# Editing a nanobody against a Saccharothrix methyltransferase

An arginine stands on a β-strand of the target, a class I SAM-dependent methyltransferase from Saccharothrix, offering both a charged tip and a long aliphatic stem. Around it, nonpolar side chains alternate with further charges. The binder is a 114-residue nanobody (VHH).

Target sequence: MGPWAWAAVALAASCFAMPVYLGAPYLPTLSRHREELLDLSGIERGQTVVDLGCGDGRFLRAAAARGVRGIGYEVNPVLWAVSKAVLWSRRDLVSVRFGDYRRHPLPEADLVYVFLRQERMAELAAKVAAEARGPVRLLSYCFTVPDRTACRSLPYAHLYCFGAERGHGHA

Starting nanobody: QVQLVESGGGLVQVGGSLRLSCVVSGSVRDLFWMGWYRQAPGKRREMVADINDDGGASYAGSVKGRFTISRDNAKKTSYLQMNNVKPEDTGVYYCRLDSDRTYWGQGTQVTVSS

Predicted starting complex, target first:
């Protein structure tokens, strides 16, 4: 078995191991819940949503169908590739970055959407609070932010409001 | 300090072409959306075109098919190619950058003469 054969094996193993090591298990948002999440969020046409760990991109696709601009982060290269395919028809409104959202400043956005593990929620809320330059909402599917009161909720989703929510006031 | 510098504005005859450029100077980590807006006298500033970091572009209905937005990420520059210009295209054109926050340029005048 030649040196290049071992290099190929190592590359293949890394491609399979990296998604498990770096990312959360893939759990898609239910289709019915995606519309209810968008309604809960109050997101409007022309606004921007950031999906941290966007998975297959279906939440961003649902947002794009309402005219909402989207930015996704996905660390799993397979899910990233799937999301690019799912979002192909909406690429005028949505882009997805391959990478770990924790290593980048948050883009300016009206909404941050997450479906993350409970133990990551406090760190995420701290990141949003530290980096937001104006009003922003954090929408969490399933999981709550410790010691913070949601401004709106469903049984399976919680919306948190950071800063004053103002959609108007420009001259 | 981040600055957006527009260039390429000026006088153009009806049916002619003009290319606007916007260079982002300063330390900006991410350039998510770059775009062009315009404002005619007595009217609200309106979106003309924008382009995301994947190259996906959107256009106002009034300019679709005539204007093309593009970007060069290495040069941190966006371009607006204006073809077949009309008198209603007259106005001040503003560059916009969406990053960790929204930045605007000072504006460049475009005047379409008959």
């Amino acid at each position: 078995m030649g040196p290049w054969a071992w290099a190929a094996v190592a590359l293949a193993a890394s491609c399979f191991a990296m998604p498990v090591y770096l990312g959360a298990p893939y759990l898609p948002t239910l289709s019915r819940h995606r519309e209810e999440l968008l309604d809960l969020s109050g997101i409007e046409r022309g606004q921007t949503v950031v999906d941290l760990g966007c998975g297959d991109g279906r939440f961003l696709r649902a947002a794009a169908a309402r005219g909402v601009r989207g930015i996704g982060y996905e660390v799993n290269p397979v899910l990233w590739a799937v999301s690019k395919a799912v979002l192909w028809s909406r690429r005028d409104l949505v882009s997805v970055r391959f990478g770990d959202y924790r290593r980048h400043p948050l883009p300016e956005a009206d909404l941050v959407y997450v479906f993350l593990r409970q133990e990551r929620m406090a760190e995420l809320a701290a990141k949003v609070a530290a980096e937001a330059r104006g009003p922003v909402r954090l929408l969490s599917y399933c999981f709550t932010v410790p010691d913070r009161t949601a401004c709106r909720s469903l049984p399976y989703a919680h919306l948190y409001c950071f800063g004053a929510e103002r959609g108007h006031g420009h001259a | 300090q981040v600055q957006l510098v527009e260039s390429g504005g000026g006088l153009v005859q009806v049916g002619g072409s003009l290319r606007l450029s916007c260079v982002v100077s300063g330390s900006v980590r991410d350039l998510f959306w770059m775009g062009w807006y315009r404002q005619a006298p007595g009217k609200r500033r309106e979106m003309v075109a924008d382009i995301n970091d994947d190259g996906g572009a959107s256009y106002a209905g009034s300019v679709k098919g005539r204007f093309t937005i593009s970007r060069d990420n290495a040069k941190k520059t966006s371009y607006l190619q204006m073809n077949n210009v009309k008198p209603e295209d007259t106005g001040v054109y503003y560059c916009r950058l969406d990053s960790d926050r929204t930045y605007w340029g000072q504006g460049t005048q475009v005047t379409v003469s008959s």

Numbering runs sequentially along each chain rather than by an antibody scheme. All structures, and the effect of every edit, come from computational prediction and not from experiment.

The arginine is target R69, initially met by binder W33 and D98. Binder F32 rests on target I71, R97 and P107, while binder D30 and D53 pair with target R97, and binder D54 with target K84. Every edit is to the binder, and each step is made on and compared with the current lead, at first the starting design.

## Step 1: R29→K, N52→G, D54→N

R29→K in CDR1, with N52→G and D54→N in CDR2, is predicted to be severely damaging. In the lead, R29 hydrogen-bonds to target H104 and the R103 backbone, N52 bonds to the target R91 backbone, and D54 pairs with target K84. The edits shorten the first side chain, remove the second and neutralize the third. The variant has no reliable pose, and the blame cannot be divided.

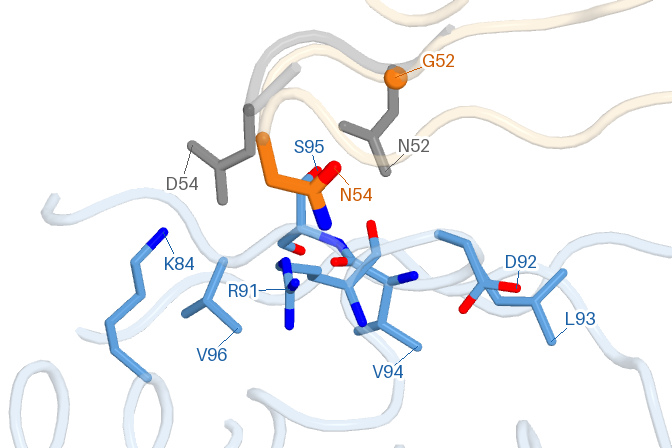
D54→N and N52→G laid onto the earlier pose near target K84 and R91–V96, with old side chains gray, new ones orange and target residues blue. Only one of the repeated predictions is pictured each time, with dashes for its possible hydrogen bonds; the text counts only contacts that most of the models share.

## Step 2: D53→T, D100→E, R101→K

With D53→T in CDR2 and D100→E and R101→K in CDR3, predicted affinity falls steeply. The CDR3 edits conserve charge at positions that only graze target E108 and R133. D53, however, hydrogen-bonds to target S95 and forms a salt bridge with target R97 that threonine cannot make. That loss is a plausible cause, though no dependable pose confirms it.

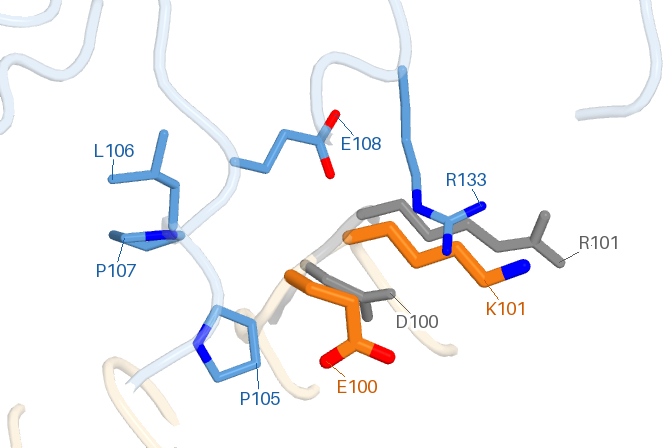
D100→E and R101→K beside target P105–E108 and R133.

## Step 3: R29→F, W33→F, D54→E

The combination of R29→F, W33→F and D54→E ranks better and becomes the current lead. F29 gives up arginine's hydrogen bonds and lies against target H104 and P105. The smaller ring of F33 keeps target R69 and exchanges target L93 for I71. E54 retains the salt bridge to target K84 and the contact with S95.

Elsewhere, binder D50 gains a salt bridge to target R69, and binder S58 loses its bond to the target D92 backbone. Improved packing may contribute, but no edit is isolated here.

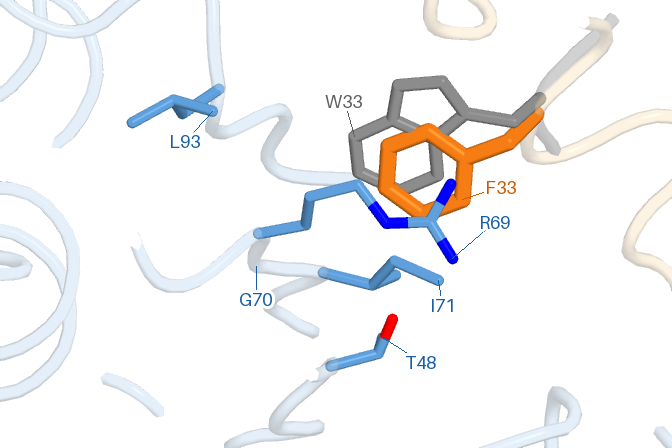
W33→F among target R69, I71 and L93.

## Step 4: F32→L, G56→L, S99→L

Introducing F32→L, G56→L and S99→L leaves the nanobody far less likely to bind, by the model, with no credible placement on the target. Leucine lacks the flat ring that F32 sets against target I71, R97 and P107. It also adds bulk at G56, close to target R91 and D92, and at S99, whose backbone bonds to that of target E108. Lost packing or crowding could be responsible.

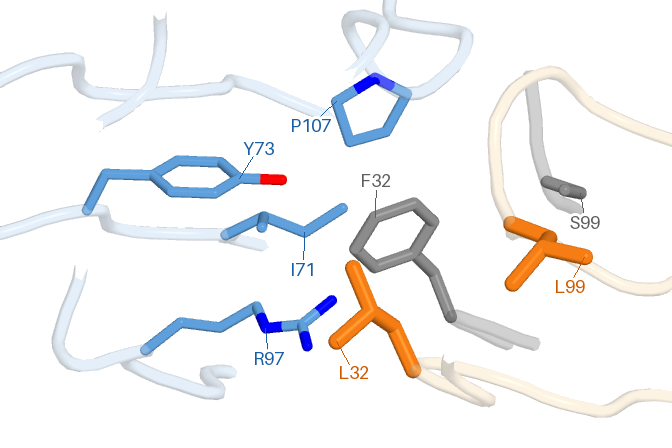
F32→L and S99→L, with target I71, Y73, R97 and P107.

## Step 5: F29→I, E54→D, S99→F

F29→I, E54→D and S99→F together rank far worse. Isoleucine replaces the ring lying on target H104 and P105, aspartate shortens the acid facing target K84, and phenylalanine enlarges position 99 beside target E108. Aspartate reached K84 in the starting design, so the other edits are more natural suspects, but the pose is too uncertain to tell.

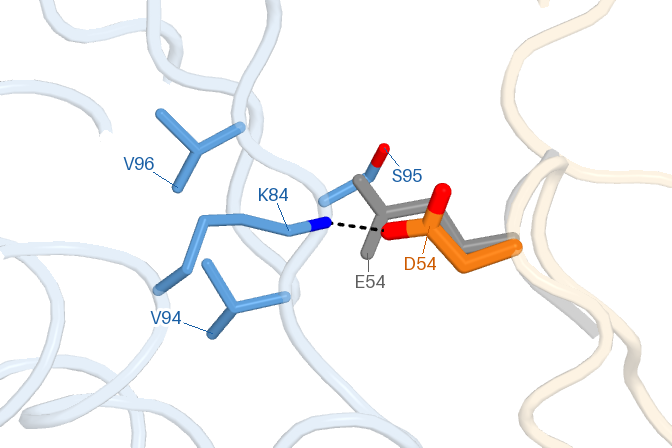
E54→D near target K84 and V94–V96.

## Step 6: F29→R, D30→N, E54→D

Predicted affinity drops sharply with F29→R, D30→N and E54→D, and the complex is not confidently modelled. Positions 29 and 54 return to their starting residues. The new feature is N30, which has roughly the shape of aspartate but no charge to pair with target R97. This suggests that the charge matters, although the reversions may share the cost.

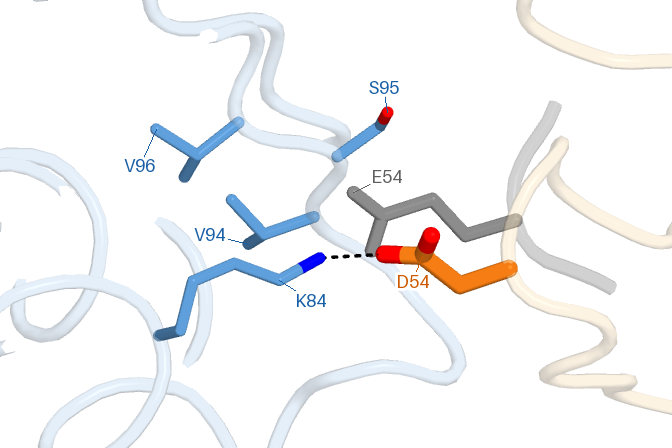
E54→D alongside target K84, S95 and V96.

## Step 7: F32→D, E54→H, T102→H

The set F32→D, E54→H and T102→H is predicted to be highly damaging. Aspartate brings a charge to the nonpolar patch of target I71 and P107 that F32 covered, and histidine removes the acid paired with target K84. T102 only brushes target E108 in the lead. Either of the first two edits could explain why no trustworthy pose emerges.

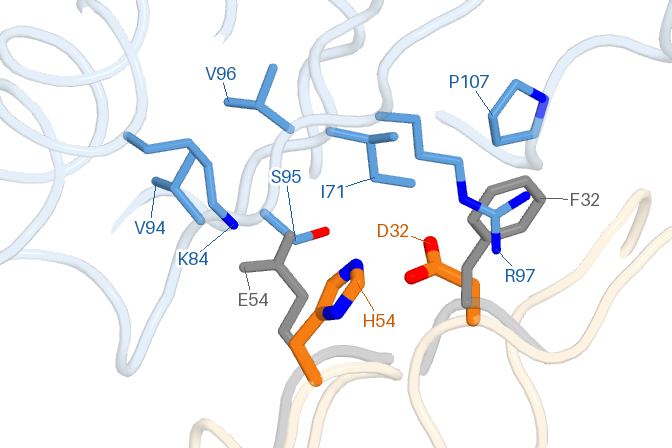
E54→H and F32→D laid onto the earlier pose near target K84, I71, R97 and P107.

## Step 8: D98→W

D98→W in CDR3 is predicted to be advantageous and is carried into the current lead. The salt bridge to target R69 gives way to an indole ring resting against the same residue. Arginine's stem and flat guanidinium group both offer surface for packing. Since binder D50 also provides R69 with a countercharge after step 3, covering it may be worth more than supplying another acid.

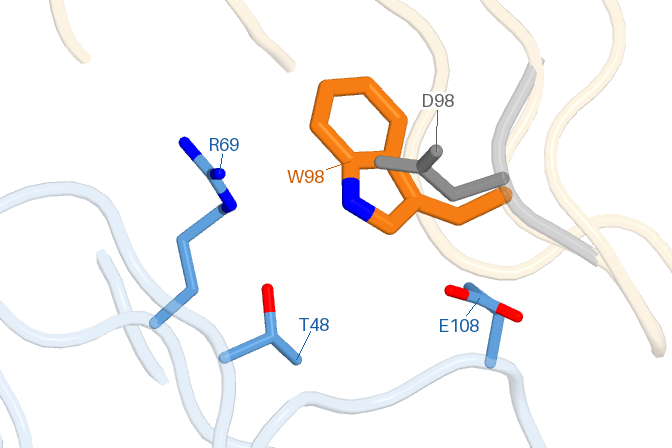
D98→W with target T48, R69 and E108.

## Step 9: F29→V, N52→H

Pairing F29→V with N52→H ranks far worse. V29 still touches target P105 but no longer reaches H104. H52 preserves the hydrogen bond to the target R91 backbone and adds contact with target S95. The missing H104 contact is the visible loss, but the larger side chain at 52 may also fit less well.

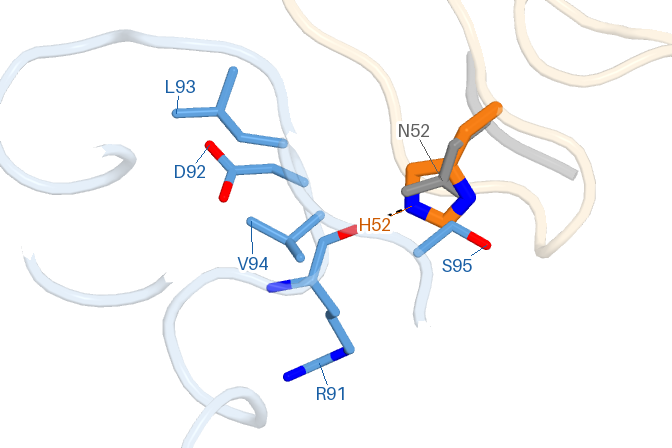
N52→H against target R91–S95.

## Step 10: N52→L

N52→L alone makes binding much less likely, by the model, and leaves the pose unresolved. Leucine is close to asparagine in size but cannot form its side-chain hydrogen bond to the target R91 backbone. The position therefore appears to need a polar group facing this loop.

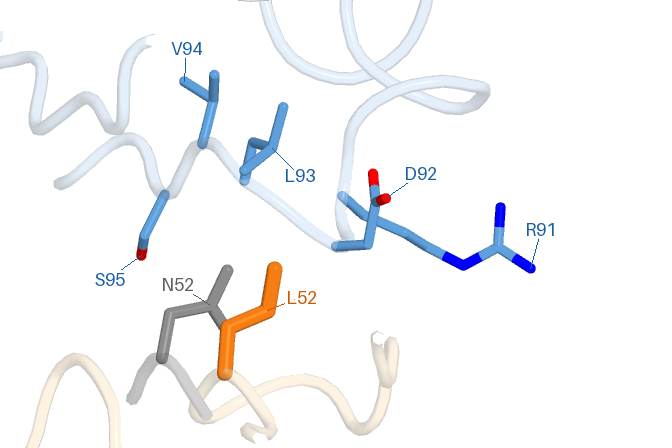
N52→L beside target R91–S95.

## Step 11: G56→Q, D100→H

Under G56→Q and D100→H, predicted affinity falls a long way. In the current lead, D100 forms a salt bridge with target R133, which histidine would forfeit. Glutamine adds a side chain near target R91 and D92 and restricts the backbone freedom that glycine gives CDR2. With no settled pose, both explanations remain open.

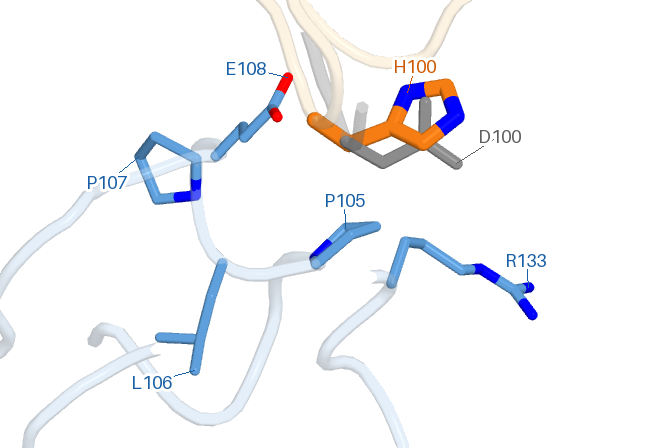
D100→H near target P105–E108 and R133.

## Step 12: F32→G, S58→K

F32→G with S58→K is predicted to do heavy damage, and the model finds no convincing complex. Glycine removes the ring that covers target I71, R97 and P107, whereas S58 is only marginally in contact with target D92 and L93. The lost ring is the likelier cause, in keeping with steps 4 and 7, although F32 is never edited alone.

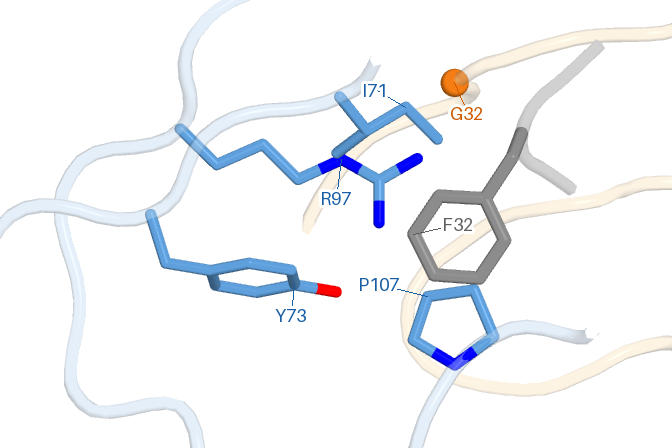
F32→G with target I71, Y73, R97 and P107.

## Step 13: F33→W

Restoring tryptophan through F33→W ranks far worse. F33 touches target R69 and I71, whereas W33 keeps I71, picks up L93 and leaves R69. New hydrogen bonds, from binder E54 to the target V96 backbone and from binder T102 to target E108, do not compensate. Tryptophan did touch R69 in the starting design, so the inference is that the smaller ring fits better in the present setting, which includes W98.

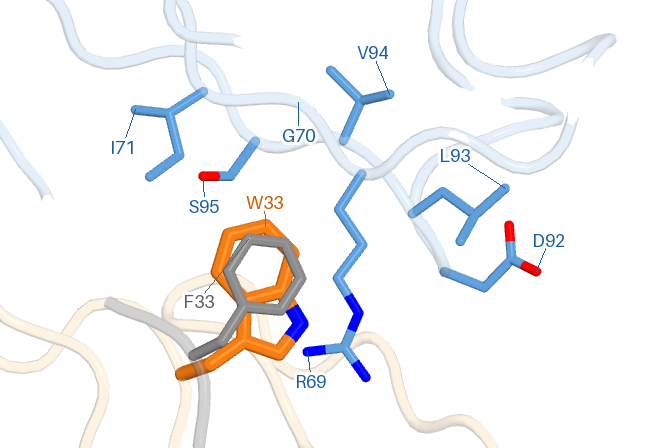
F33→W among target R69, I71 and L93.

## Step 14: D53→N, E54→D

The variant carrying D53→N and E54→D is less likely to bind, by the model. N53 keeps the hydrogen bond to target S95 but loses the salt bridge to target R97. D54 still pairs with target K84 but withdraws from S95.

The surroundings also shift: binder D30 bonds to target Y73 and H104, F32 meets Y73, F33 leaves target I71, and binder R96 moves away from the like charge of target R69. The lost salt bridge may account for the decline, but it is not isolated.

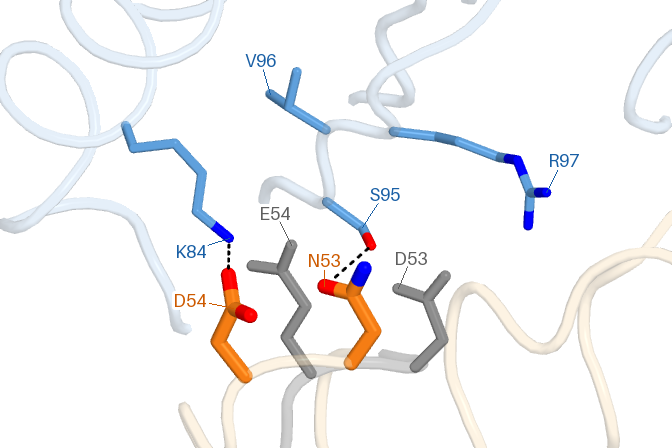
E54→D and D53→N with target K84, S95, V96 and R97.

## Step 15: F29→M

F29→M lowers predicted affinity markedly. Like valine in step 9, methionine keeps target P105 and loses H104, while binder D30 now rests against target R97. A flexible chain may be a poor substitute for the ring in this lead, though so small a change in contacts does not fully explain the size of the fall.

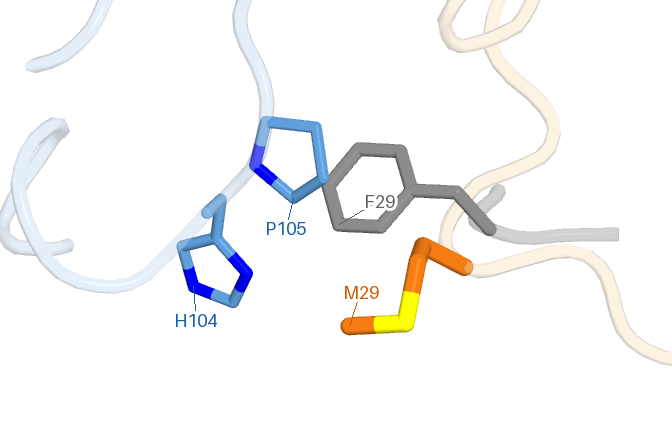
F29→M beside target H104 and P105.

## Step 16: D30→G

The single edit D30→G is predicted to be strongly damaging. The salt bridge to target R97 disappears, and glycine makes almost no contact in its place. Added flexibility in CDR1 could contribute, but the result agrees with step 6 in pointing to a need for an acid here.

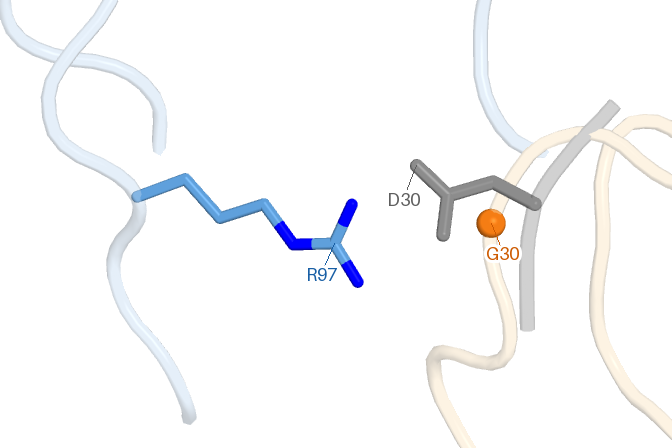
D30→G opposite target R97.

## Step 17: F29→S, W98→I

With F29→S and W98→I, predicted affinity rises greatly, and the variant becomes the current lead. S29 touches target P105 but not H104, and I98 takes over the nonpolar contact with target R69. Binder E54 gains a hydrogen bond to the target V96 backbone, and binder T102 bonds to target E108.

The contacts do not explain the gain well. The same new bonds appear in step 13, and the H104 contact is also lost in steps 9 and 15, all of which rank far worse. Smaller side chains may let the loops settle more closely, but neither edit can be credited alone.

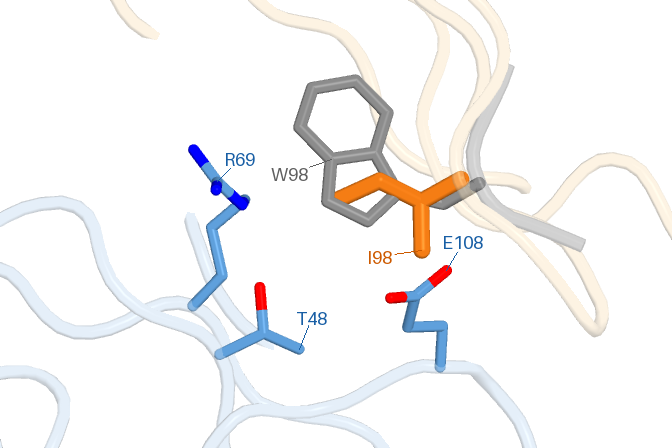
W98→I with target T48, R69 and E108.

## The final design

The step 17 variant is the best overall. It ranks far better than the start, has a confidently predicted interface, and carries R29→S, W33→F, D54→E and D98→I.

Final nanobody: QVQLVESGGGLVQVGGSLRLSCVVSGSVSDLFFMGWYRQAPGKRREMVADINDEGGASYAGSVKGRFTISRDNAKKTSYLQMNNVKPEDTGVYYCRLISDRTYWGQGTQVTVSS

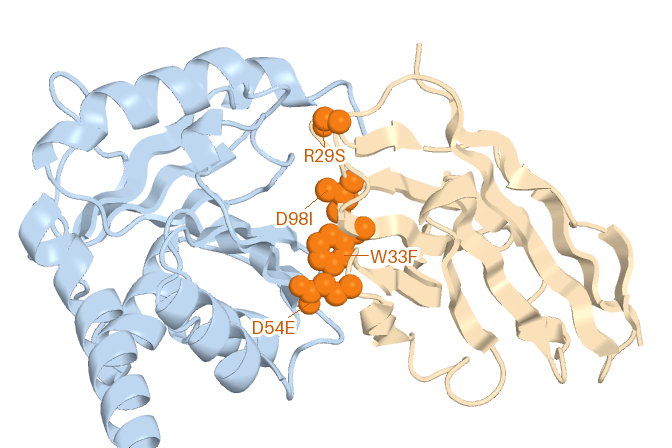
The final complex, with the target pale blue, the binder pale orange and side chains that differ from the start as orange spheres.

## What this target wants from a binder

The predictions favor a nonpolar center bordered by acids. Binder F32 covers target I71, R97 and P107, and binder F33 covers target R69, I71 and L93. Position 98 does better with a nonpolar side chain against target R69 than with aspartate, while binder D50 supplies the countercharge.

Around this center, the favored design keeps binder D30 and D53 paired with target R97, and E54 with target K84. Binder N52 provides a compact amide for the target backbone at R91 and V94, and binder S99 and T102 hydrogen-bond to target E108. Position 29 depends on context: phenylalanine outranks methionine alongside W98, yet serine appears in the best design alongside I98.

The single edits argue against glycine at 30, tryptophan at 33 and leucine at 52. Less directly, the combined edits discourage replacing F32, neutralizing D53 or E54, and adding bulk at G56 or S99. These preferences are all computed, and whether any of the designs really binds remains unknown.